User: The target is tungsten formylmethanofuran dehydrogenase from Bacillaceae, possibly just one domain, and the binder is an antibody Fv.

Target: MRAFIVVNDDLCKGCEICVATCPTDTLSIAKEPNKKGYYPAIQHAPDQCTGCRQCALMCPEVAIKVIVEK

Starting Fv: VH: QVQLVQSGAEVKKPGSSVKVSCKASGGNFSLHRISWVRQAPGQGLEWMGGILFLFSMANYAQKFQGRVTITADESTSTAYMELSSLRSEDTAVYYCARFPRHGPYPPGHSEYRRGIWGQGTTVTVSS VL: QSALTQPASVSASPGQSITISCTGTSSDVGRLYYVSWYQQHPGKAPKLLIFDDSERQSGVSHRFSGSKSGNTASLTISGLQAEDEADYYCASPAGDGPAVFGTGTKVTVL

The two are predicted to dock like this:
Amino acid sequence: MRAFIVVNDDLCKGCEICVATCPTDTLSIAKEPNKKGYYPAIQHAPDQCTGCRQCALMCPEVAIKVIVEK
Amino acid sequence: QVQLVQSGAEVKKPGSSVKVSCKASGGNFSLHRISWVRQAPGQGLEWMGGILFLFSMANYAQKFQGRVTITADESTSTAYMELSSLRSEDTAVYYCARFPRHGPYPPGHSEYRRGIWGQGTTVTVSS
Amino acid sequence: QSALTQPASVSASPGQSITISCTGTSSDVGRLYYVSWYQQHPGKAPKLLIFDDSERQSGVSHRFSGSKSGNTASLTISGLQAEDEADYYCASPAGDGPAVFGTGTKVTVL
């Protein structure tokens, strides 16, 4: 089973809720801002993703999609 | 500076429960994840579980599932760890900690990349 | 057993350099990701030295350095001093939580 996330760079405002929510520390913040000047979330360690979807559920901008593949 | 201060030492009988507190001070703790780690005498460090203050989201190591309950009170910035059905092998020092967040970050970003440990709470289980 | 493997002990004289290894176990759960290193003096809480493989925590001496290659991470202590005598633990995020700890290494300053 392989899981990872996709962040909609245009919607993310860098609140870091998803980073804090991730139980296995797979998320961080991009070094470069998006077009609106926010530093969006990125998944730096996708191999550690469990597919739990907590990051997507808690995102106030609905900017995160969780992908689970077999 | 953020600090974690734990409740005092406890002596317990087998079969009972213990609840250790961890009070955080020196900042806003909504996005803090507080972990609990134990260390038996002469042994290494063992992660037990943790909690994110925001929404009180707890997670547990498989080994402790069913015996440990981790809670948080955001109004007092305090996390709690309760271990039930105590046995002599549960004798250990119990720490609360905030681990550093990993991965790339902009320079000078986020205090959450600092690791912080409480002073430890000794729990002794003896008949 | 899924602990990260470290040597049980390492010793050297003042002024020398030592290196402590931390090796992930087999493919079960022992893969190394971002590695942290902790120092623990007797009776004290652990103290973070290194995170993200090689980043020093603020206030940590530059005598401490970290590296990682493949499934092995290393902590190097240069210019060994008496106060470096302590236990050292590596840690890496695991599948069910933020840290799996290594077996620990006792450093003795001769």
């Amino acid at each position: 089973m392989r899981a990872f996330i996709v962040v909609n760079d245009d919607l993310c405002k860098g609140c870091e809720i998803c980073v804090a929510t991730c139980p296995t520390d797979t998320l961080s913040i991009a070094k470069e801002p998006n077009k609106k000047g926010y530093y969006p979330a990125i998944q730096h360690a996708p191999d550690q993703c469990t597919g739990c979807r907590q990051c997507a559920l808690m995102c106030p901008e609905v900017a995160i999609k969780v992908i689970v593949e077999k | 500076q953020v600090q974690l201060v734990q409740s005092g030492a406890e002596v317990k009988k087998p079969g009972s429960s213990v609840k250790v507190s961890c009070k955080a001070s020196g900042g806003n703790f909504s996005l803090h994840r507080i972990s609990w780690v134990r260390q038996a005498p002469g042994q290494g460090l063992e992660w037990m579980g943790g909690i994110l203050f925001l929404f009180s989201m707890a997670n547990y190591a498989q080994k402790f599932q069913g015996r440990v309950t981790i809670t948080a009170d955001e109004s007092t910035s305090t996390a709690y760890m309760e271990l039930s059905s105590l046995r002599s092998e549960d004798t250990a020092v119990y720490y609360c900690a905030r681990f550093p967040r990993h991965g790339p970050y902009p320079p000078g970003h986020s205090e959450y990349r600092r690791g912080i440990w409480g002073q430890g709470t000794t729990v002794t289980v003896s008949s | 057993q899924s602990a990260l493997t470290q040597p049980a002990s390492v010793s050297a004289s003042p002024g020398q350099s030592i290196t402590i290894s931390c090796t992930g176990t087999s493919s079960d759960v022992g893969r190394l990701y971002y590695v942290s290193w902790y120092q623990q003096h007797p009776g004290k809480a652990p103290k973070l030295l290194i995170f993200d493989d090689s980043e020093r925590q603020s206030g940590v001496s530059h005598r401490f350095s970290g590296s990682k290659s493949g499934n092995t991470a290393s902590l190097t202590i240069s210019g060994l001093q008496a106060e470096d005598e302590a236990d050292y633990y590596c840690a890496s995020p695991a599948g069910d939580g933020p840290a799996v700890f290594g077996t620990g290494t006792k450093v003795t300053v001769l």

Where does it sit?

Model: The heavy chain (HC) covers the target's Glu16 to Thr21 and Met58, with CDR-H3 extending across Asp25 to Lys31. The light chain (LC) meets target His44, Asp47 and Gln48. Numbering is sequential along each chain. All structures and binding effects here are computed predictions, not experimental measurements.

User: The first trial is HC Arg101Asp/LC Ala94Phe. Arg101 forms a salt bridge with target Glu16 and lies against Val19 and Ala20, while Ala94 grazes target Thr24. What happens?

Model: The pair is predicted to weaken binding sharply, and no reliable pose emerges. Losing the long, positive arginine is a plausible cause, though Phe94 could contribute.

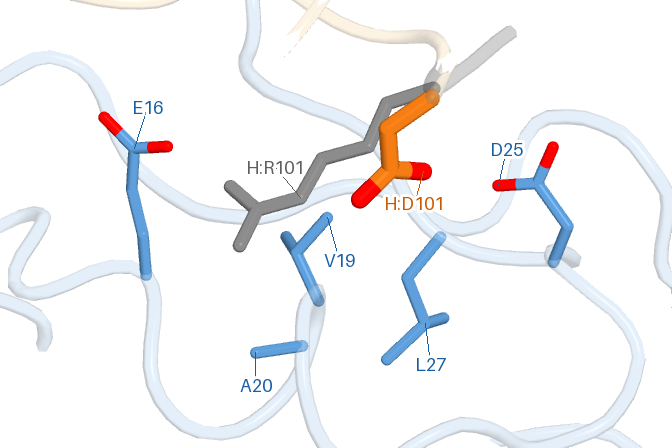
HC Arg101Asp overlaid on the parent's pose near target Glu16, Val19 and Ala20, with the old side chain gray, the new one orange and target residues blue. The close-ups each come from a single predicted structure, whose polar contacts are dashed; the text follows the consensus of the predictions, so the two can differ.

User: What about HC Arg101Gly/Pro106Gly? Pro106 rests against target Ile29, Ala30, Lys31 and Tyr39.

Model: It scores far below the parent, with no dependable placement. The glycines remove contacting side chains and probably loosen CDR-H3, but their effects can't be separated.

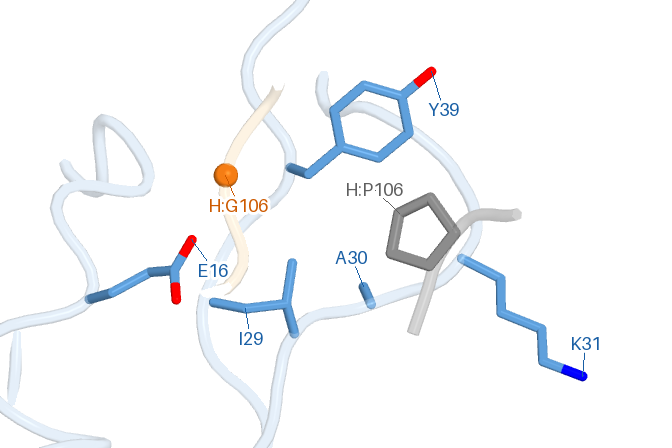
HC Pro106Gly overlaid on the parent's pose, with target Ile29, Ala30, Lys31 and Tyr39.

User: Next is HC Leu31Ser/HC Gly103Ala/LC Tyr34Pro. On the target, Leu31 touches Glu16, Ile17 and Ala20, Gly103 skims Ser28 and His44, and Tyr34 leans on His44.

Model: This ranks lower, and its pose is uncertain. Serine offers less nonpolar surface and proline could distort CDR-L1, but no single mutation can be blamed.

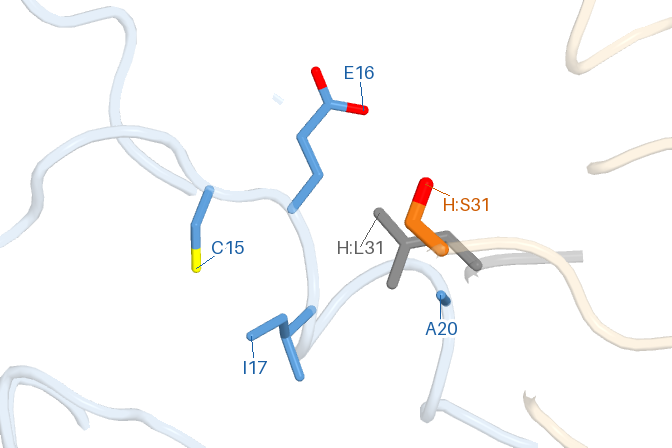
HC Leu31Ser beside target Glu16, Ile17 and Ala20.

User: And LC Gly95Leu? This CDR-L3 glycine only brushes target Thr24 and Thr50.

Model: It ranks level with the parent and isn't kept. Leucine reaches target Gln48, but HC Arg33 loses its hydrogen bond to Thr21 and HC Pro106 leaves Ala30, perhaps cancelling the gain.

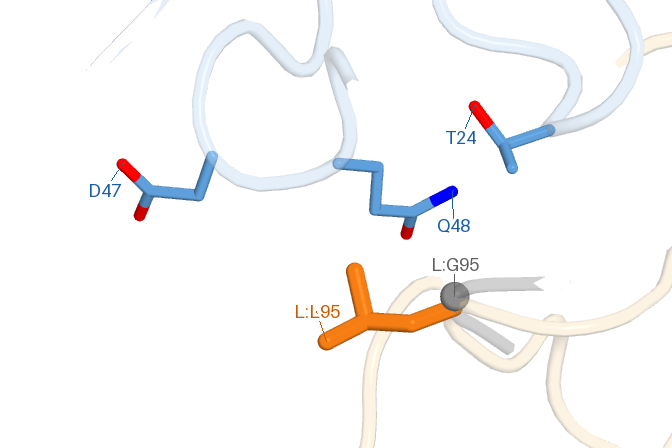
LC Gly95Leu with target Thr24, Asp47 and Gln48.

User: How does HC Leu52Arg fare? The leucine, in CDR-H2, sits against target Ala20 and Thr21.

Model: The calculation disfavors it and yields no trustworthy pose. A long, charged side chain may fit poorly so close to the target's backbone.

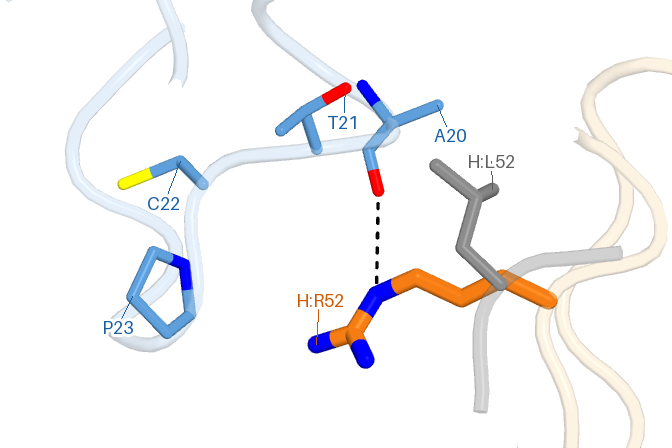
HC Leu52Arg near target Ala20 to Pro23.

User: Take HC Ser56Ala/HC Arg113Gly/LC Ser54Asp. None of these residues consistently touches the target.

Model: Predicted binding is essentially unchanged, and the parent stays. The replacements also make no lasting contact, which probably explains it.

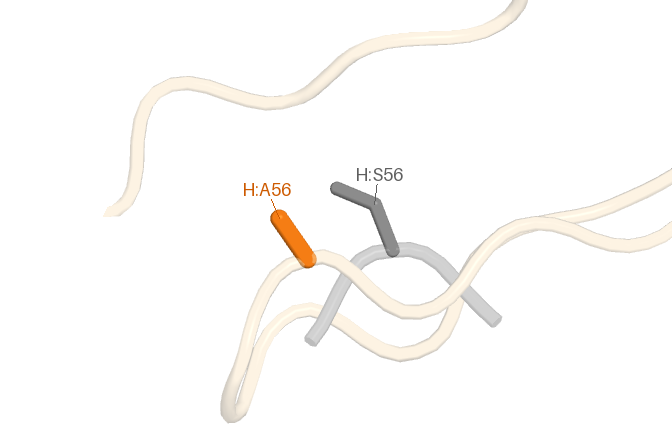
HC Ser56Ala, with no target residue close enough to draw.

User: What does LC Tyr34Gln do, replacing the CDR-L1 ring that lies against target His44?

Model: It is predicted to boost binding greatly, and this design becomes the parent. Glutamine hydrogen-bonds to target Gln48. A flexible amide, able to donate and accept hydrogen bonds, seems to suit this polar patch better than a bulky ring.

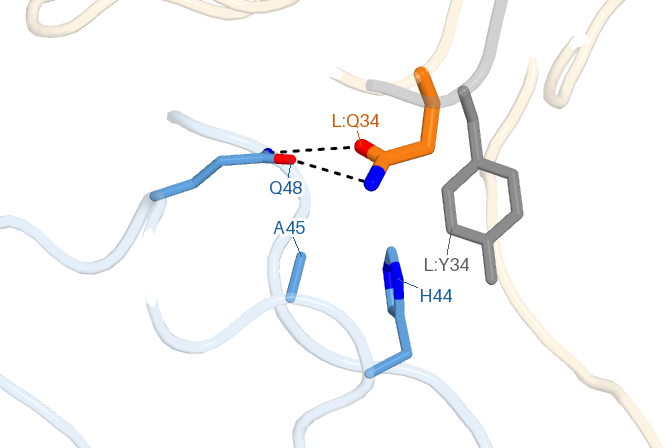
LC Tyr34Gln with target His44, Ala45 and Gln48.

User: Now HC Arg33Trp/Leu52Asn. Arg33, in CDR-H1, hydrogen-bonds to the backbone of target Ala20 and Thr21, and Leu52 touches Ala20.

Model: The pair scores above the parent and is carried forward. Trp33 keeps the bond to Ala20 and spreads over Cys22 and Pro23, while Asn52 makes only slight contact. Elsewhere, HC Arg101 gains a bond to the Val19 backbone, and LC Gln34 switches from Gln48 to His44. Tryptophan may supply both a donor and a broad nonpolar face, with asparagine leaving it room, but neither is tested alone.

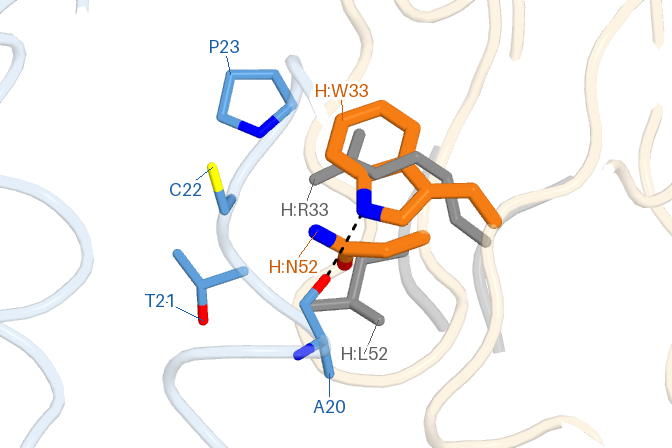
HC Arg33Trp/Leu52Asn beside target Ala20, Thr21, Cys22 and Pro23.

User: What about HC Arg101Tyr? The arginine now lies along target Val19 and bonds to its backbone.

Model: It ranks far lower, without a convincing pose. Aspartate, glycine and tyrosine all appear in much weaker predictions, and this trial isolates the position. Arginine's reach and hydrogen-bond donors are probably hard to replace.

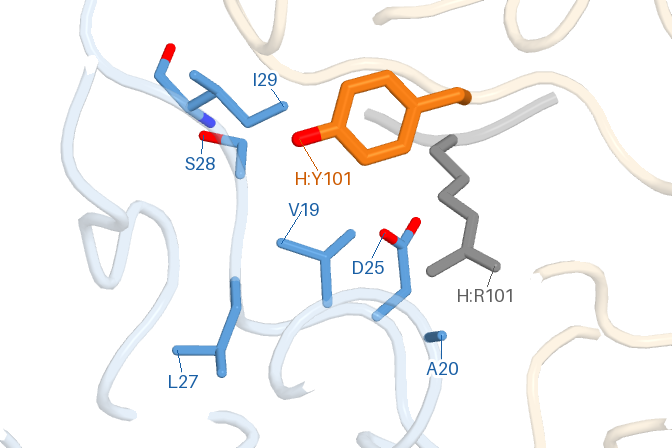
HC Arg101Tyr overlaid on the parent's pose near target Val19, Ala20 and Asp25.

User: Consider HC Leu31Trp/LC Asp53Val/LC Gly95Leu. Leu31 now touches just target Ala20, Asp53 has no regular partner, and Gly95 brushes target Thr24 and Thr50.

Model: Together they are predicted to strengthen binding, giving a new parent. Trp31 covers target Glu16, Ile17 and Ala20, Leu95 meets Gln48 and Thr50, and Val53 stays off the interface. Broader coverage by tryptophan is a plausible reason, since Gly95Leu alone made no difference in an earlier parent, but the credit remains shared.

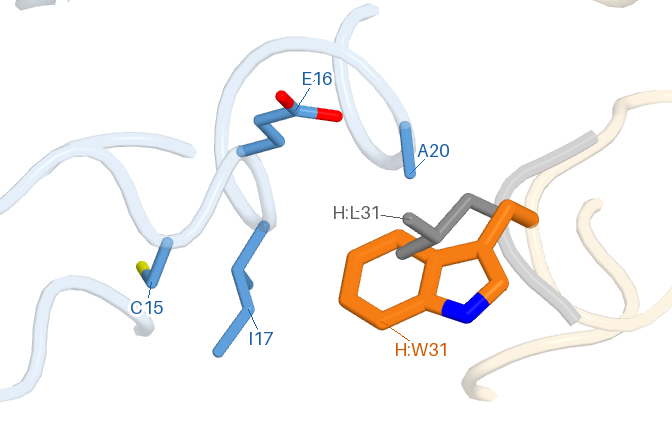
HC Leu31Trp with target Glu16, Ile17 and Ala20.

User: And HC Tyr105Ser? This CDR-H3 ring lies across target Val19, Ser28 and Ile29.

Model: The calculation strongly disfavors it. Serine merely grazes target Ile29 to Lys31, while HC Pro104 loses its backbone bond to Ile29 and HC Tyr112 its bond to Glu16. The ring likely both covers nonpolar surface and steadies the loop.

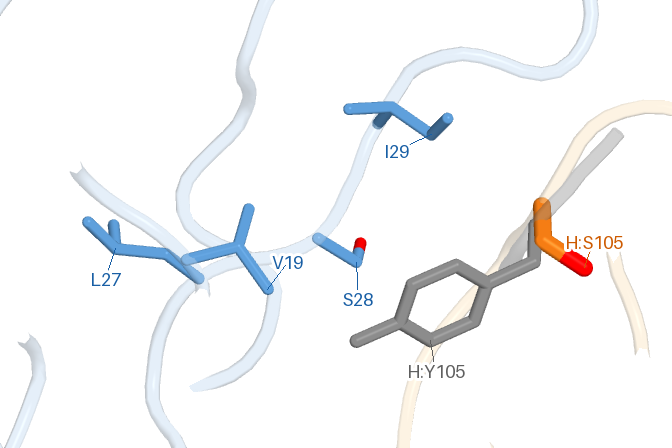
HC Tyr105Ser near target Val19, Ser28 and Ile29.

User: Does LC Asp28Glu matter? The aspartate makes no persistent contact with the target.

Model: It scores about the same and isn't adopted. Glutamate keeps the charge and likewise finds no partner, so little change is expected.

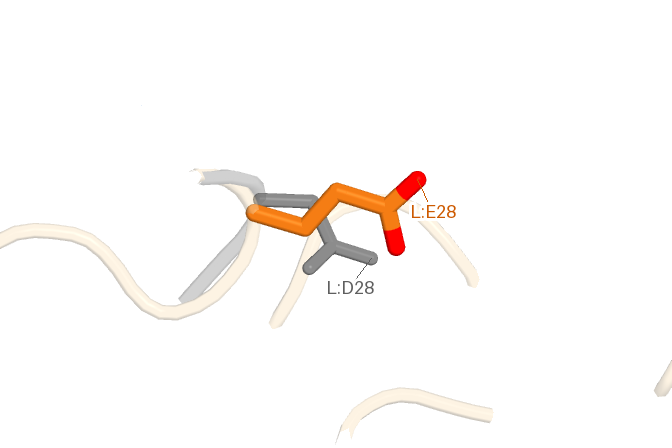
LC Asp28Glu, with no target residue near enough to show.

User: Next is HC Phe55Ile/LC Pro93Thr. Phe55 contacts target Ile17 and Met58, and Pro93 rests on target Asp25.

Model: This is predicted to diminish binding substantially. Ile55 keeps Met58 but trades Ile17 for Thr21, and Thr93 hydrogen-bonds to Gln48. LC Arg31 loses its salt bridge to Asp47, and LC Gln34 its bond to His44. Removing the aromatic ring or the rigid proline may unsettle the fit.

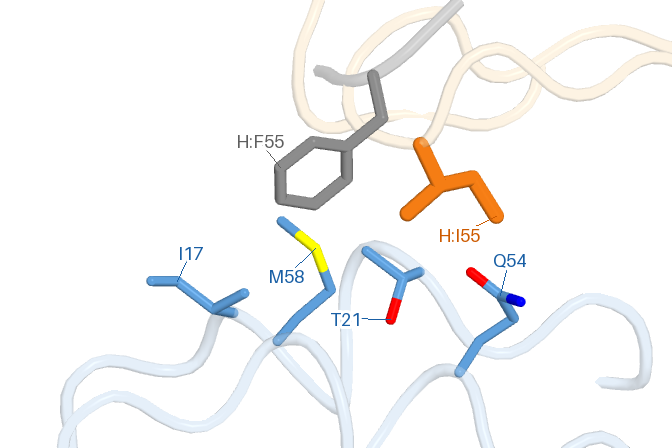
HC Phe55Ile among target Ile17, Thr21, Gln54 and Met58.

User: How about HC Met57Asp/LC Gly30Ala/LC Pro98Leu? Met57 lies against target Gln54, while Gly30 and Pro98 lightly touch target Asp47 and Pro23, respectively.

Model: That combination falls far below the parent in the ranking. Asp57 hardly reaches Gln54, Ala30 loses contact, and Leu98 skims Pro23 and Thr24. The salt bridge from LC Arg31 disappears again, and HC Phe55 leaves Ile17. Lost packing or altered loop shapes could be responsible.

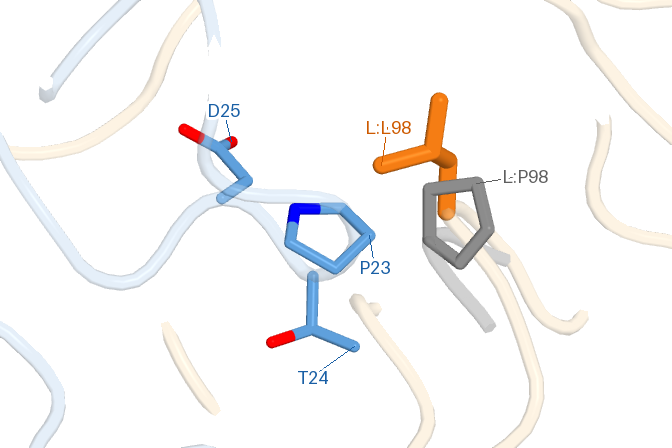
LC Pro98Leu near target Pro23, Thr24 and Asp25.

User: And HC His102Arg/Gly103Pro? His102 hydrogen-bonds to target Asp25 and makes backbone-mediated bonds with Asp25 and His44. Gly103 skims target Ser28 and His44.

Model: It ranks much lower, and no pose is reliable. Arginine might seem suited to Asp25, but its length, or proline's constraint on the backbone, could disrupt this closely fitted loop.

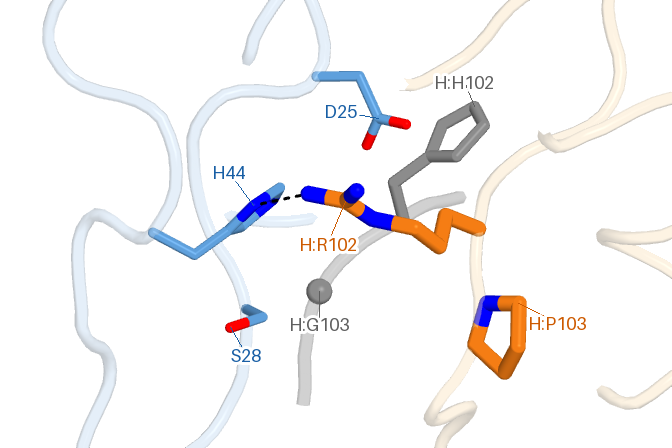
HC His102Arg/Gly103Pro with target Asp25, Ser28 and His44.

User: Which design comes out best overall?

Model: The one carrying HC Leu31Trp/Arg33Trp/Leu52Asn and LC Tyr34Gln/Asp53Val/Gly95Leu. It scores far above the start, with a confidently predicted interface.

Final Fv: VH: QVQLVQSGAEVKKPGSSVKVSCKASGGNFSWHWISWVRQAPGQGLEWMGGINFLFSMANYAQKFQGRVTITADESTSTAYMELSSLRSEDTAVYYCARFPRHGPYPPGHSEYRRGIWGQGTTVTVSS VL: QSALTQPASVSASPGQSITISCTGTSSDVGRLYQVSWYQQHPGKAPKLLIFDVSERQSGVSHRFSGSKSGNTASLTISGLQAEDEADYYCASPALDGPAVFGTGTKVTVL

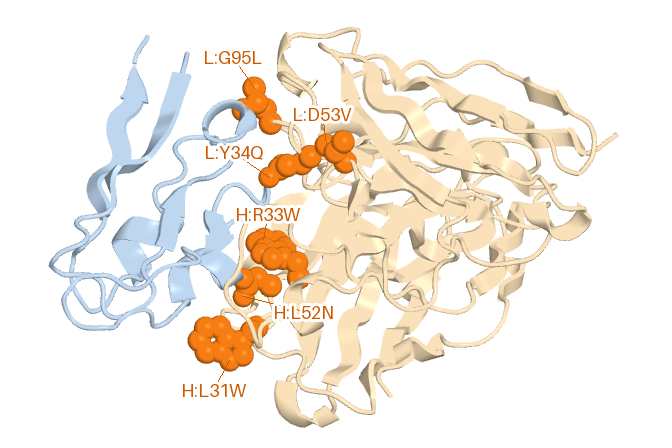
The final complex, with the target pale blue, the binder pale orange and side chains that differ from the start as orange spheres.

User: So what does this target want from a binder?

Model: The predictions favor broad aromatic side chains over the target's Glu16 to Pro23 stretch: HC Trp31, Trp33 and Phe55, with a compact Asn52 bonding to the Ala20 backbone. In CDR-H3, they favor keeping Arg101 at the Val19 backbone, His102 at Asp25, and Tyr105 with its flanking prolines along Ser28 and Ile29. HC His109 and Tyr112 supply hydrogen bonds to Glu16.

The target's polar patch suits an amide, LC Gln34, at His44 and Gln48, and a positive charge, LC Arg31, at Asp47. The calculation disfavors replacing HC Arg101, shrinking HC Tyr105 or putting arginine at HC 52. Combinations that add or remove loop prolines also rank lower, while mutations confined to positions away from the target make little predicted difference.